The binder, an antibody Fv, covered a mostly helical surface of the zinc finger DksA/TraR C4-type domain-containing protein from Acidimicrobiales, where leucines and isoleucines lay among charged and polar side chains. All structures and outcomes here were computed, not measured.

Target sequence: MSDAFAEKRSILEQEKALLLRRIDELTIGGEIDMDYDDDFADRAQVAGEVGENLTLANALGVQLRLVEKALVRMDEGTYGTCEVCTEPIEAERLNILPMTNHCIAHA

Starting design: VH: QVQLVQSGAEVKKPGSSVKVSCKASGGTFSDYAVSWVRQAPGQGLEWMGGIFSIYGYTNYAQKFQGRVTITADESTSTAYMELSSLRSEDTAVYYCARTVQGSLFSLLDVWGQGTTVTVSS VL: QSVLTQPPSVSEAPRQRVTISCSGSSSNIGSYFVNWYQQLPGKAPKLLIYYNSGRSSGVSDRFSGSKSGTSASLAISGLQSEDEADYYCAALDSSTFATVFGGGTQLTVL

The predicted pose of the binder on its target:
Amino acid sequence: MSDAFAEKRSILEQEKALLLRRIDELTIGGEIDMDYDDDFADRAQVAGEVGENLTLANALGVQLRLVEKALVRMDEGTYGTCEVCTEPIEAERLNILPMTNHCIAHA
Amino acid sequence: QVQLVQSGAEVKKPGSSVKVSCKASGGTFSDYAVSWVRQAPGQGLEWMGGIFSIYGYTNYAQKFQGRVTITADESTSTAYMELSSLRSEDTAVYYCARTVQGSLFSLLDVWGQGTTVTVSS
Amino acid sequence: QSVLTQPPSVSEAPRQRVTISCSGSSSNIGSYFVNWYQQLPGKAPKLLIYYNSGRSSGVSDRFSGSKSGTSASLAISGLQSEDEADYYCAALDSSTFATVFGGGTQLTVL
Repeated sequence: MSDAFAEKRSILEQEKALLLRRIDELTIGGEIDMDYDDDFADRAQVAGEVGENLTLANALGVQLRLVEKALVRMDEGTYGTCEVCTEPIEAERLNILPMTNHCIAHA
Repeated sequence: QVQLVQSGAEVKKPGSSVKVSCKASGGTFSDYAVSWVRQAPGQGLEWMGGIFSIYGYTNYAQKFQGRVTITADESTSTAYMELSSLRSEDTAVYYCARTVQGSLFSLLDVWGQGTTVTVSS
Repeated sequence: QSVLTQPPSVSEAPRQRVTISCSGSSSNIGSYFVNWYQQLPGKAPKLLIYYNSGRSSGVSDRFSGSKSGTSASLAISGLQSEDEADYYCAALDSSTFATVFGGGTQLTVL
């Protein structure tokens, strides 16, 4: 049957695809030698020009990590609970910010 | 309960620049980006560009590329839009809006009151 | 010359239903979510509908949004005089990574 979070998963997958495409543009095809767990600094190194592109790619990388983490939490069954206090994230907050891992109190 | 408060109206001559500020009241931009949207008299909404204030990441509409500069100061929770080489068709109300970060500037959930910029010779 | 096409105006009698269309392309509505904004006379716009069909906080269930293919629709039932406003659809354009708006629709309740 349908996933309880199917609509939010669809939102997150589309955001992920757009983030990856923009990062690819900033890093000349996304060919960055990935060092462990610091993926955006490495991508910017290949961009050639560029402190500004590094800064932009890093910002998008932070967003991408939030989106990917939310998708993983959906697969693991922890999506929708605050990482700090483990209480449910407010429904209205989760609806407009589907990538969030924190309730309002810990945002 | 975040409110966006913009700087006051401006009257400018053609060829000059204008810089409009947008300050978050009752919160910060840390979970959000800021977009700038303008509306000429009797016309519709036109997205100009936006910034993730915490990272300085910017994206501009092609129409404004080269004339617009969007910046932010996270310490004061204030974003700025500067439009240069003003012409009469730049007369408009300029809005800032808070953007839900995961939406890449497409979802504007809180709007400022608007700043009227008049460009006349 | 807005990227998204809306009728310039619609009108309908009180307590009736109206639909406002928004037509785009595969690079915007066809590949991204549609948001809707309401602009009351003399006011800043406010978020009405997000992610095609979600209602913003405080928005009546008389407002509903939907999307099919490269088109989106805002429906307003039980029309009231307070609904008189301009309505804008918006989406991200995946080819330019810019936000695009419709030209706006002026709703009159007669």

HC and LC mark the binder's heavy and light chains, each numbered sequentially rather than by an antibody scheme.

## Candidate 1

The swaps were HC Asp31→Tyr/LC Phe33→Ser/LC Tyr50→His/LC Phe97→Val. HC Asp31 had formed a salt bridge with target Arg93. The three LC rings had covered, respectively, target Ile11 and Gln14; Asn95 and Ile96; and Arg21, Arg22 and Glu25.

The modelled interface deteriorated sharply from the start, and no reliable pose emerged. Losing a charge pair and several aromatic contacts together was probably too much.

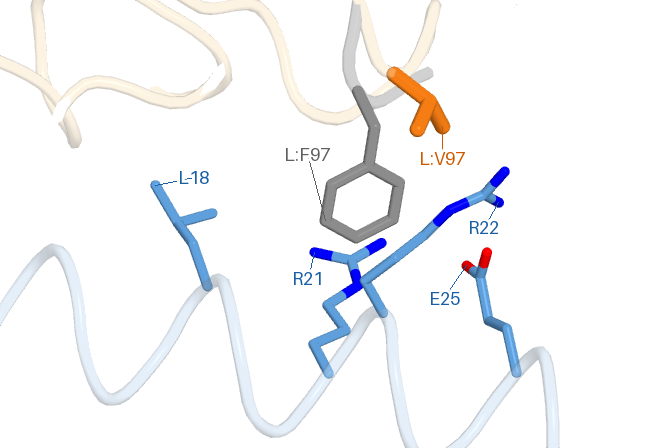
LC Phe97→Val is overlaid on the earlier pose, with the old side chain gray, the new one orange, and target Leu18, Arg21, Arg22 and Glu25 blue. Dashes in these pictures mark polar contacts in a single prediction; the discussion ignores those that don't recur across predictions.

## Candidate 2

HC Leu104→Lys changed a CDR-H3 residue that had rested on target Leu18 and Leu19. This candidate was far inferior to the start by the score and could not be placed with confidence. A charged amine was probably costly to bury against two leucines.

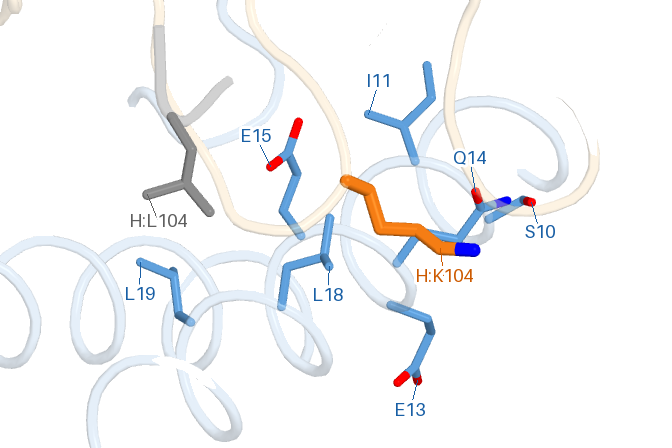
HC Leu104→Lys is overlaid on the earlier pose near target Glu15, Leu18 and Leu19.

## Candidate 3

LC Phe33→Leu/LC Ser53→Ala replaced the ring on target Ile11 and Gln14 and a serine that grazed target Glu7. The modelled interface deteriorated greatly, leaving no dependable pose. Loss of the broad, flat ring seemed the likelier cause, although neither swap was tested alone.

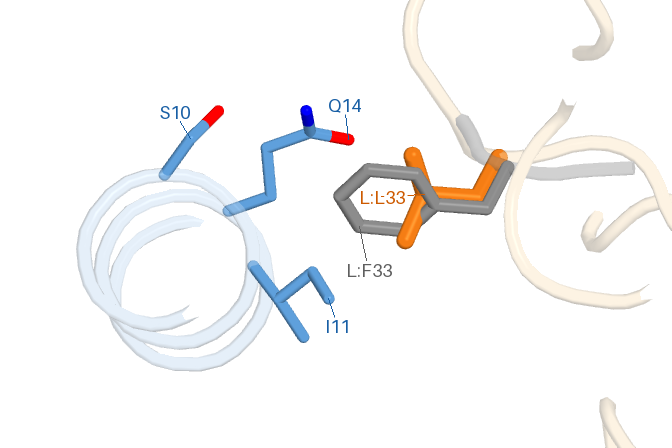
LC Phe33→Leu is shown with target Ser10, Ile11 and Gln14.

## Candidate 4

HC Tyr55→Leu altered a CDR-H2 residue lying against target Ala59 and Val62. The modelled interface improved, making this the best design so far.

Leucine kept both contacts, while LC Ser57 lost its hydrogen bond to target Glu92. This small nonpolar patch apparently needed neither a ring nor a hydroxyl, though the contacts did not explain the gain.

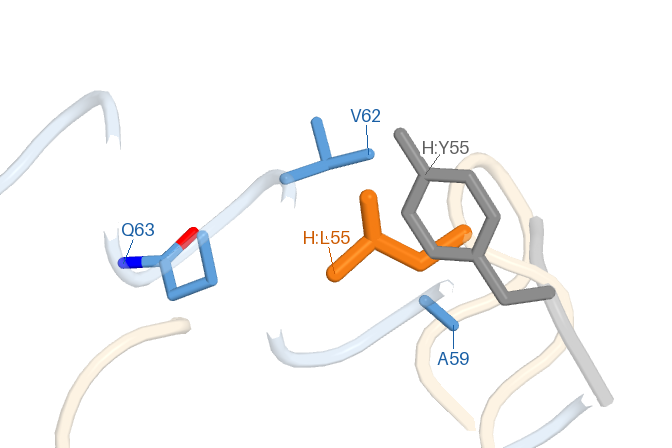
HC Tyr55→Leu appears beside target Ala59, Val62 and Gln63.

## Candidate 5

Next came HC Tyr57→Trp/LC Ser31→Asn. The tyrosine had hydrogen-bonded to target Arg22 and covered Leu56 and Leu60; the serine had brushed target Gln14 and Arg21. By the score, the pair was far inferior to the best design so far.

Tryptophan retained only target Leu56, and asparagine only grazed Gln14. LC Tyr32 lost its hold on target Glu15, although LC Ser57 regained its bond. The bulkier ring probably could not reproduce tyrosine's combination of fit and hydrogen bonding.

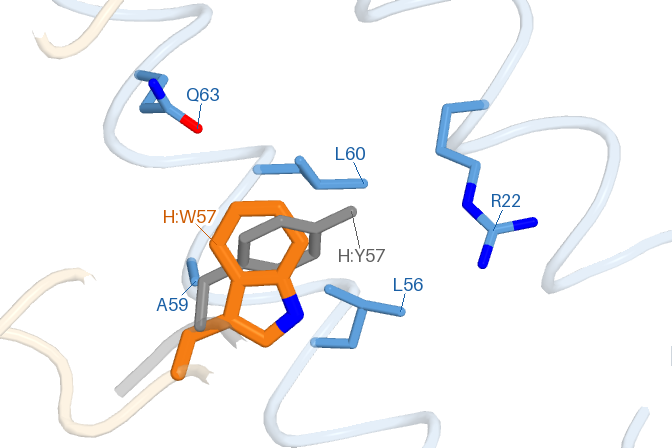
HC Tyr57→Trp is shown with target Arg22, Leu56 and Leu60.

## Candidate 6

In HC Ala33→Gly/HC Ser103→Thr, the alanine had made no lasting contact and the serine had only skimmed target Glu15 and Leu18. The result was superior by the score, and both swaps were carried forward.

Neither new residue added contacts. Packing was even lost between HC Leu55 and target Ala59, and between LC Tyr32 and target Glu15. The contacts left the gain unexplained; an effect on loop shape was possible.

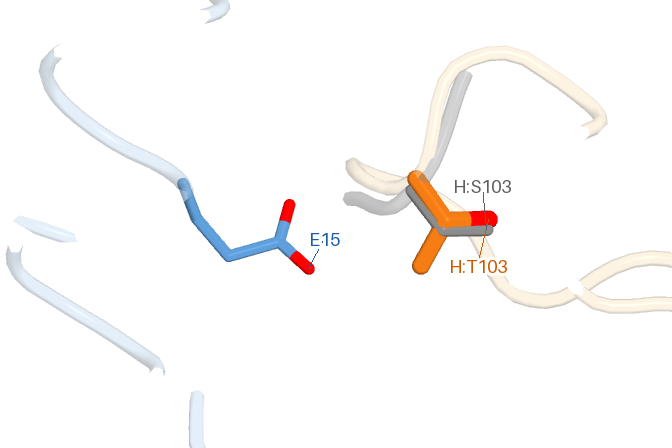
HC Ser103→Thr appears next to target Glu15.

## Candidate 7

This candidate combined HC Leu55→Lys/HC Thr58→Asn/HC Gly102→Ser/LC Tyr50→Met. The leucine had touched target Val62, and the tyrosine Asn95 and Ile96. The threonine had grazed target Leu56, and the glycine Glu15, Leu18, Leu19 and Gln63. The modelled interface improved, so all four swaps entered the best design so far.

HC Ser102 hydrogen-bonded to target Glu15, HC Lys55 had no stable contact, and the other two preserved their predecessors' contacts. HC Phe52 also settled onto target Ala59 and Leu60, and LC Tyr32 bonded to target Arg21. A small hydroxyl beside a carboxylate plausibly helped, but its share was not isolated.

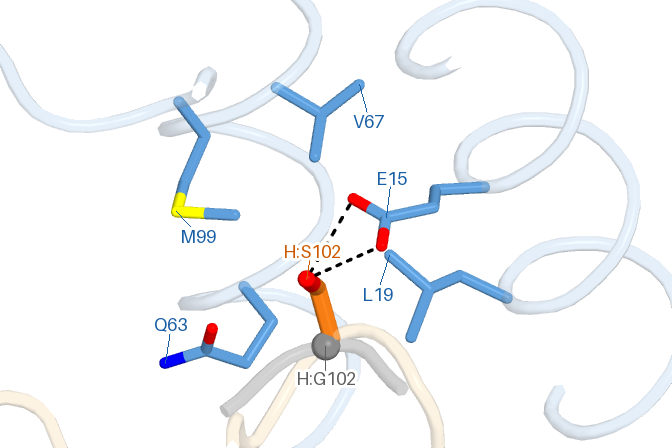
HC Gly102→Ser is shown among target Glu15, Leu19 and Gln63.

## Candidate 8

LC Tyr51→Phe removed the hydroxyl from a residue that had nestled against target Ile11, Ile96 and Pro98 and hydrogen-bonded to the Ile96 backbone. The modelled interface deteriorated severely, with no trustworthy pose. Since the ring remained, the backbone hydrogen bond was probably an important anchor.

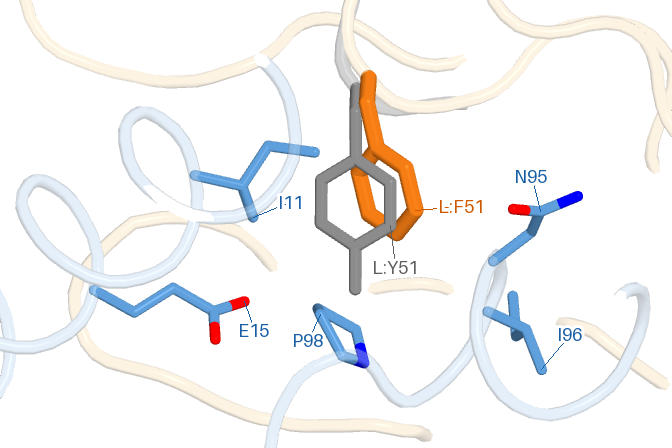
LC Tyr51→Phe is overlaid on the earlier pose near target Ile11, Ile96 and Pro98.

## Candidate 9

The swaps were HC Tyr32→Asp/HC Phe52→Met/HC Tyr57→Ile/HC Thr103→Arg. In order, the old residues had covered target Leu97; lain on Ala59, Leu60 and Gln63; engaged Arg22, Leu56 and Leu60; and brushed Glu15 and Leu18.

The combination proved far inferior by the score, and its pose was uncertain. Stripping three rings from largely nonpolar patches probably hurt, and the long arginine may have lacked room.

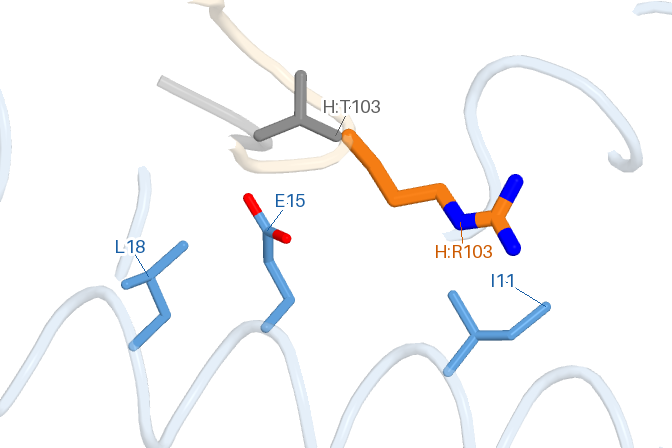
HC Thr103→Arg appears with target Ile11, Glu15 and Leu18.

## Candidate 10

HC Val100→His/HC Gln101→Asp/HC Ser102→Val/LC Phe33→Tyr mainly changed CDR-H3. Valine had touched target Ile96 and Leu97, glutamine Gln63, and phenylalanine Ile11 and Gln14, while serine had bonded to Glu15. The modelled interface deteriorated greatly.

The pose shifted. Histidine and tyrosine kept the old partners, but HC Asp101 sat near the like-charged target Glu15, and HC Val102 traded the Glu15 bond for contact with target Leu60. HC Phe52 and HC Leu104 lost some packing. Repulsion and poorer fit probably outweighed new hydrogen bonds to target Gln63, Glu15 and the Ile11 backbone.

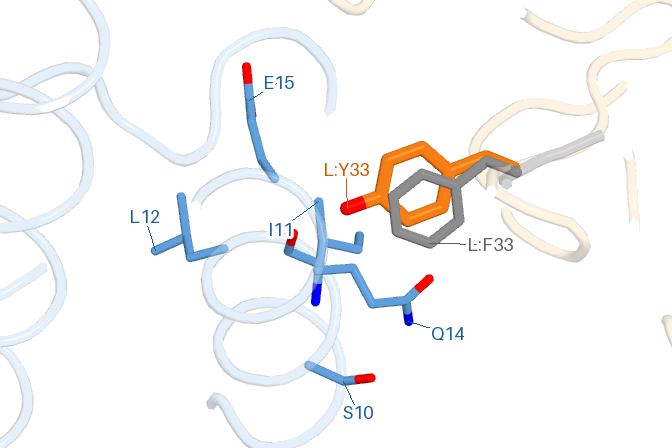
LC Phe33→Tyr is shown beside target Ile11, Gln14 and Glu15.

## Candidate 11

In HC Leu104→Ile/LC Phe33→Val/LC Leu92→Gly/LC Phe97→Tyr, both leucines and LC Phe97 had surrounded target Leu18. HC Leu104 also reached target Arg22, LC Phe97 spanned target Arg21, Arg22 and Glu25, and LC Phe33 covered target Ile11 and Gln14. By the score, this candidate was far inferior.

Isoleucine and glycine made no persistent contact, and valine merely grazed target Gln14. Tyrosine kept target Arg22 and bonded to Glu25, but hydrogen bonds to Glu15 and Arg21 disappeared elsewhere. Dismantling the cluster around target Leu18 was a likely cause.

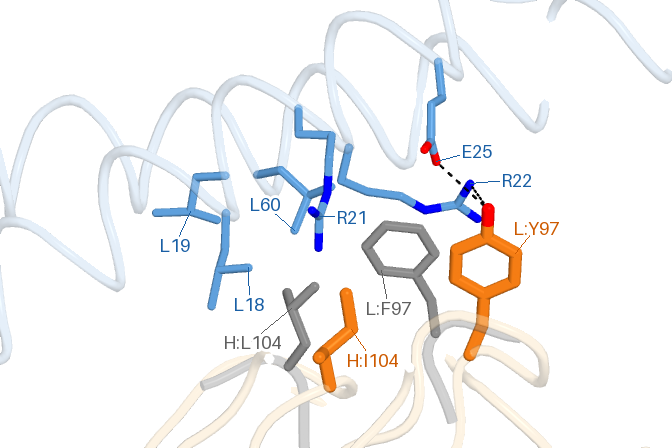
LC Phe97→Tyr/HC Leu104→Ile is shown with target Leu18, Arg21, Arg22 and Glu25.

## Candidate 12

HC Asn58→Tyr/HC Leu107→Val/LC Phe33→Arg/LC Met50→Arg replaced residues that had, respectively, skimmed target Leu56, touched Ile96, covered Ile11 and Gln14, and rested on Asn95 and Ile96. A large deterioration of the modelled interface followed.

In a shifted pose, tyrosine bonded to target Glu52 and lay on Leu56, while LC Arg33 bonded to target Ser10 and kept Ile11. However, valine lost contact, LC Arg50 scarcely reached the target, and LC Tyr51 left target Pro98. Shorter or charged side chains probably suited the nonpolar patch around target Ile96 poorly.

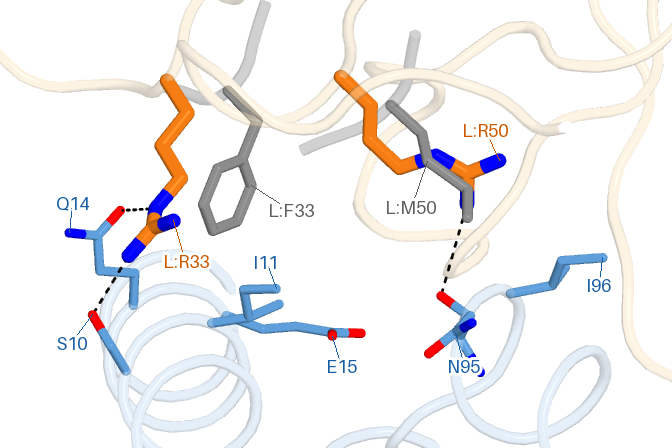
LC Phe33→Arg/LC Met50→Arg appears with target Ser10, Ile11, Asn95 and Ile96.

## Candidate 13

LC Ser94→Asn changed a CDR-L3 residue in slight contact with target Arg21. The candidate was about level by the score and was not kept. Asparagine packed against that arginine, but LC Tyr32 lost its hydrogen bond to it, so the effects may have cancelled.

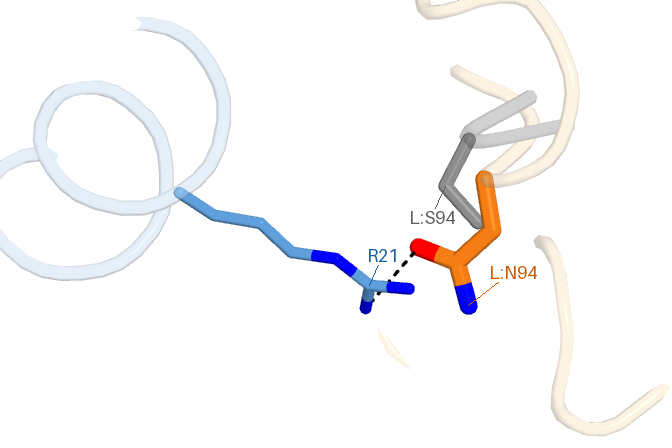
LC Ser94→Asn is shown beside target Arg21.

## Candidate 14

HC Tyr32→Lys replaced the CDR-H1 ring lying on target Leu97. The modelled interface deteriorated steeply, and no convincing pose was found. A flexible, charged chain was presumably a poor substitute for a ring against leucine.

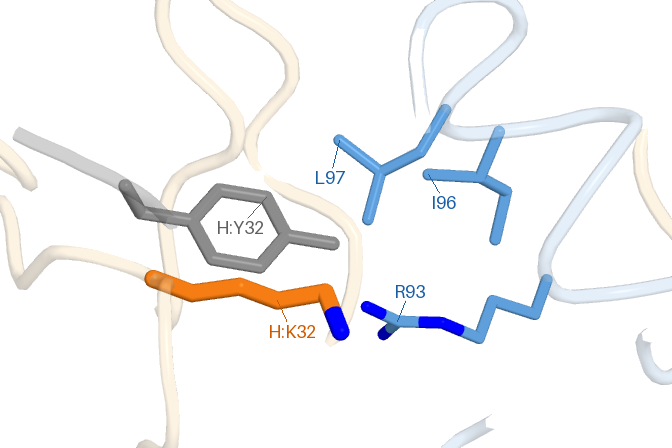
HC Tyr32→Lys appears near target Arg93, Ile96 and Leu97.

## Candidate 15

The swaps were HC Tyr32→Arg/HC Asn58→Tyr/HC Asp109→Ser/LC Phe33→Tyr. The old residues had met, in order, target Leu97, Leu56 (lightly), Ile96, and Ile11 with Gln14. The outcome was inferior by the score.

Arginine kept target Leu97 but approached the positive Arg93. Serine only brushed target Ile96, which also lost packing from HC Val100 and HC Leu107. HC Tyr58 bonded to target Glu52, and LC Tyr33 moved onto target Glu15. Repulsion and the uncovering of Ile96 probably outweighed the added hydrogen bonds.

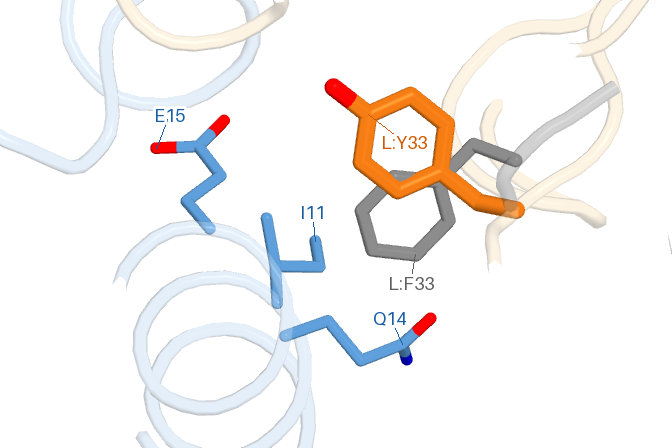
LC Phe33→Tyr is shown with target Ile11, Gln14 and Glu15.

## Candidate 16

HC Asn58→Asp/HC Asp109→Lys added a charge at a residue grazing target Leu56 and reversed one lying against target Ile96. The pair was far inferior by the score and gave no reliable pose. Either charge change could have been responsible, and no contacts were available to decide.

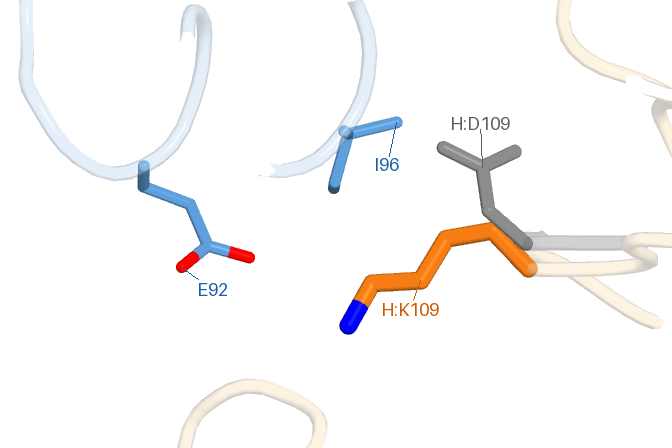
HC Asp109→Lys appears with target Glu92 and Ile96.

## The resulting design

Candidate 7 was the best overall, far superior to the start by the score and with a confidently predicted interface. It carried HC Ala33→Gly/HC Tyr55→Lys/HC Thr58→Asn/HC Gly102→Ser/HC Ser103→Thr/LC Tyr50→Met.

Final design: VH: QVQLVQSGAEVKKPGSSVKVSCKASGGTFSDYGVSWVRQAPGQGLEWMGGIFSIKGYNNYAQKFQGRVTITADESTSTAYMELSSLRSEDTAVYYCARTVQSTLFSLLDVWGQGTTVTVSS VL: QSVLTQPPSVSEAPRQRVTISCSGSSSNIGSYFVNWYQQLPGKAPKLLIMYNSGRSSGVSDRFSGSKSGTSASLAISGLQSEDEADYYCAALDSSTFATVFGGGTQLTVL

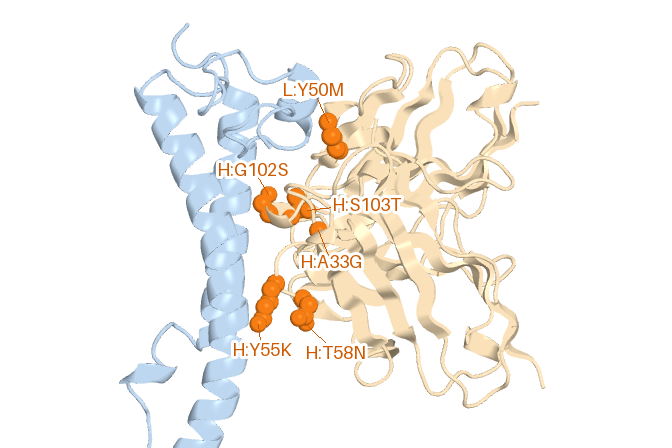
The final complex shows the target in pale blue, the binder in pale orange, and side chains differing from the start as orange spheres.

## What the predictions favored

Single swaps gave the clearest support to a tyrosine at LC 51, bonded to the target Ile96 backbone, and to uncharged packing by HC Tyr32 on target Leu97 and HC Leu104 on target Leu18. HC 55 tolerated quite different side chains.

Combined swaps suggested keeping aromatic HC Phe52 and HC Tyr57 over target Leu60, LC Phe33 on target Ile11, LC Leu92 and LC Phe97 around target Leu18, and aliphatic HC Val100 and HC Leu107 on target Ile96. The favored design also paired HC Asp31 with target Arg93 and HC Ser102 with target Glu15.

The predictions argued against shrinking or charging those packing residues, and against placing acids near target Glu15 or bases near target Arg93. They favored keeping the nonpolar patches covered over gaining hydrogen bonds at the rim.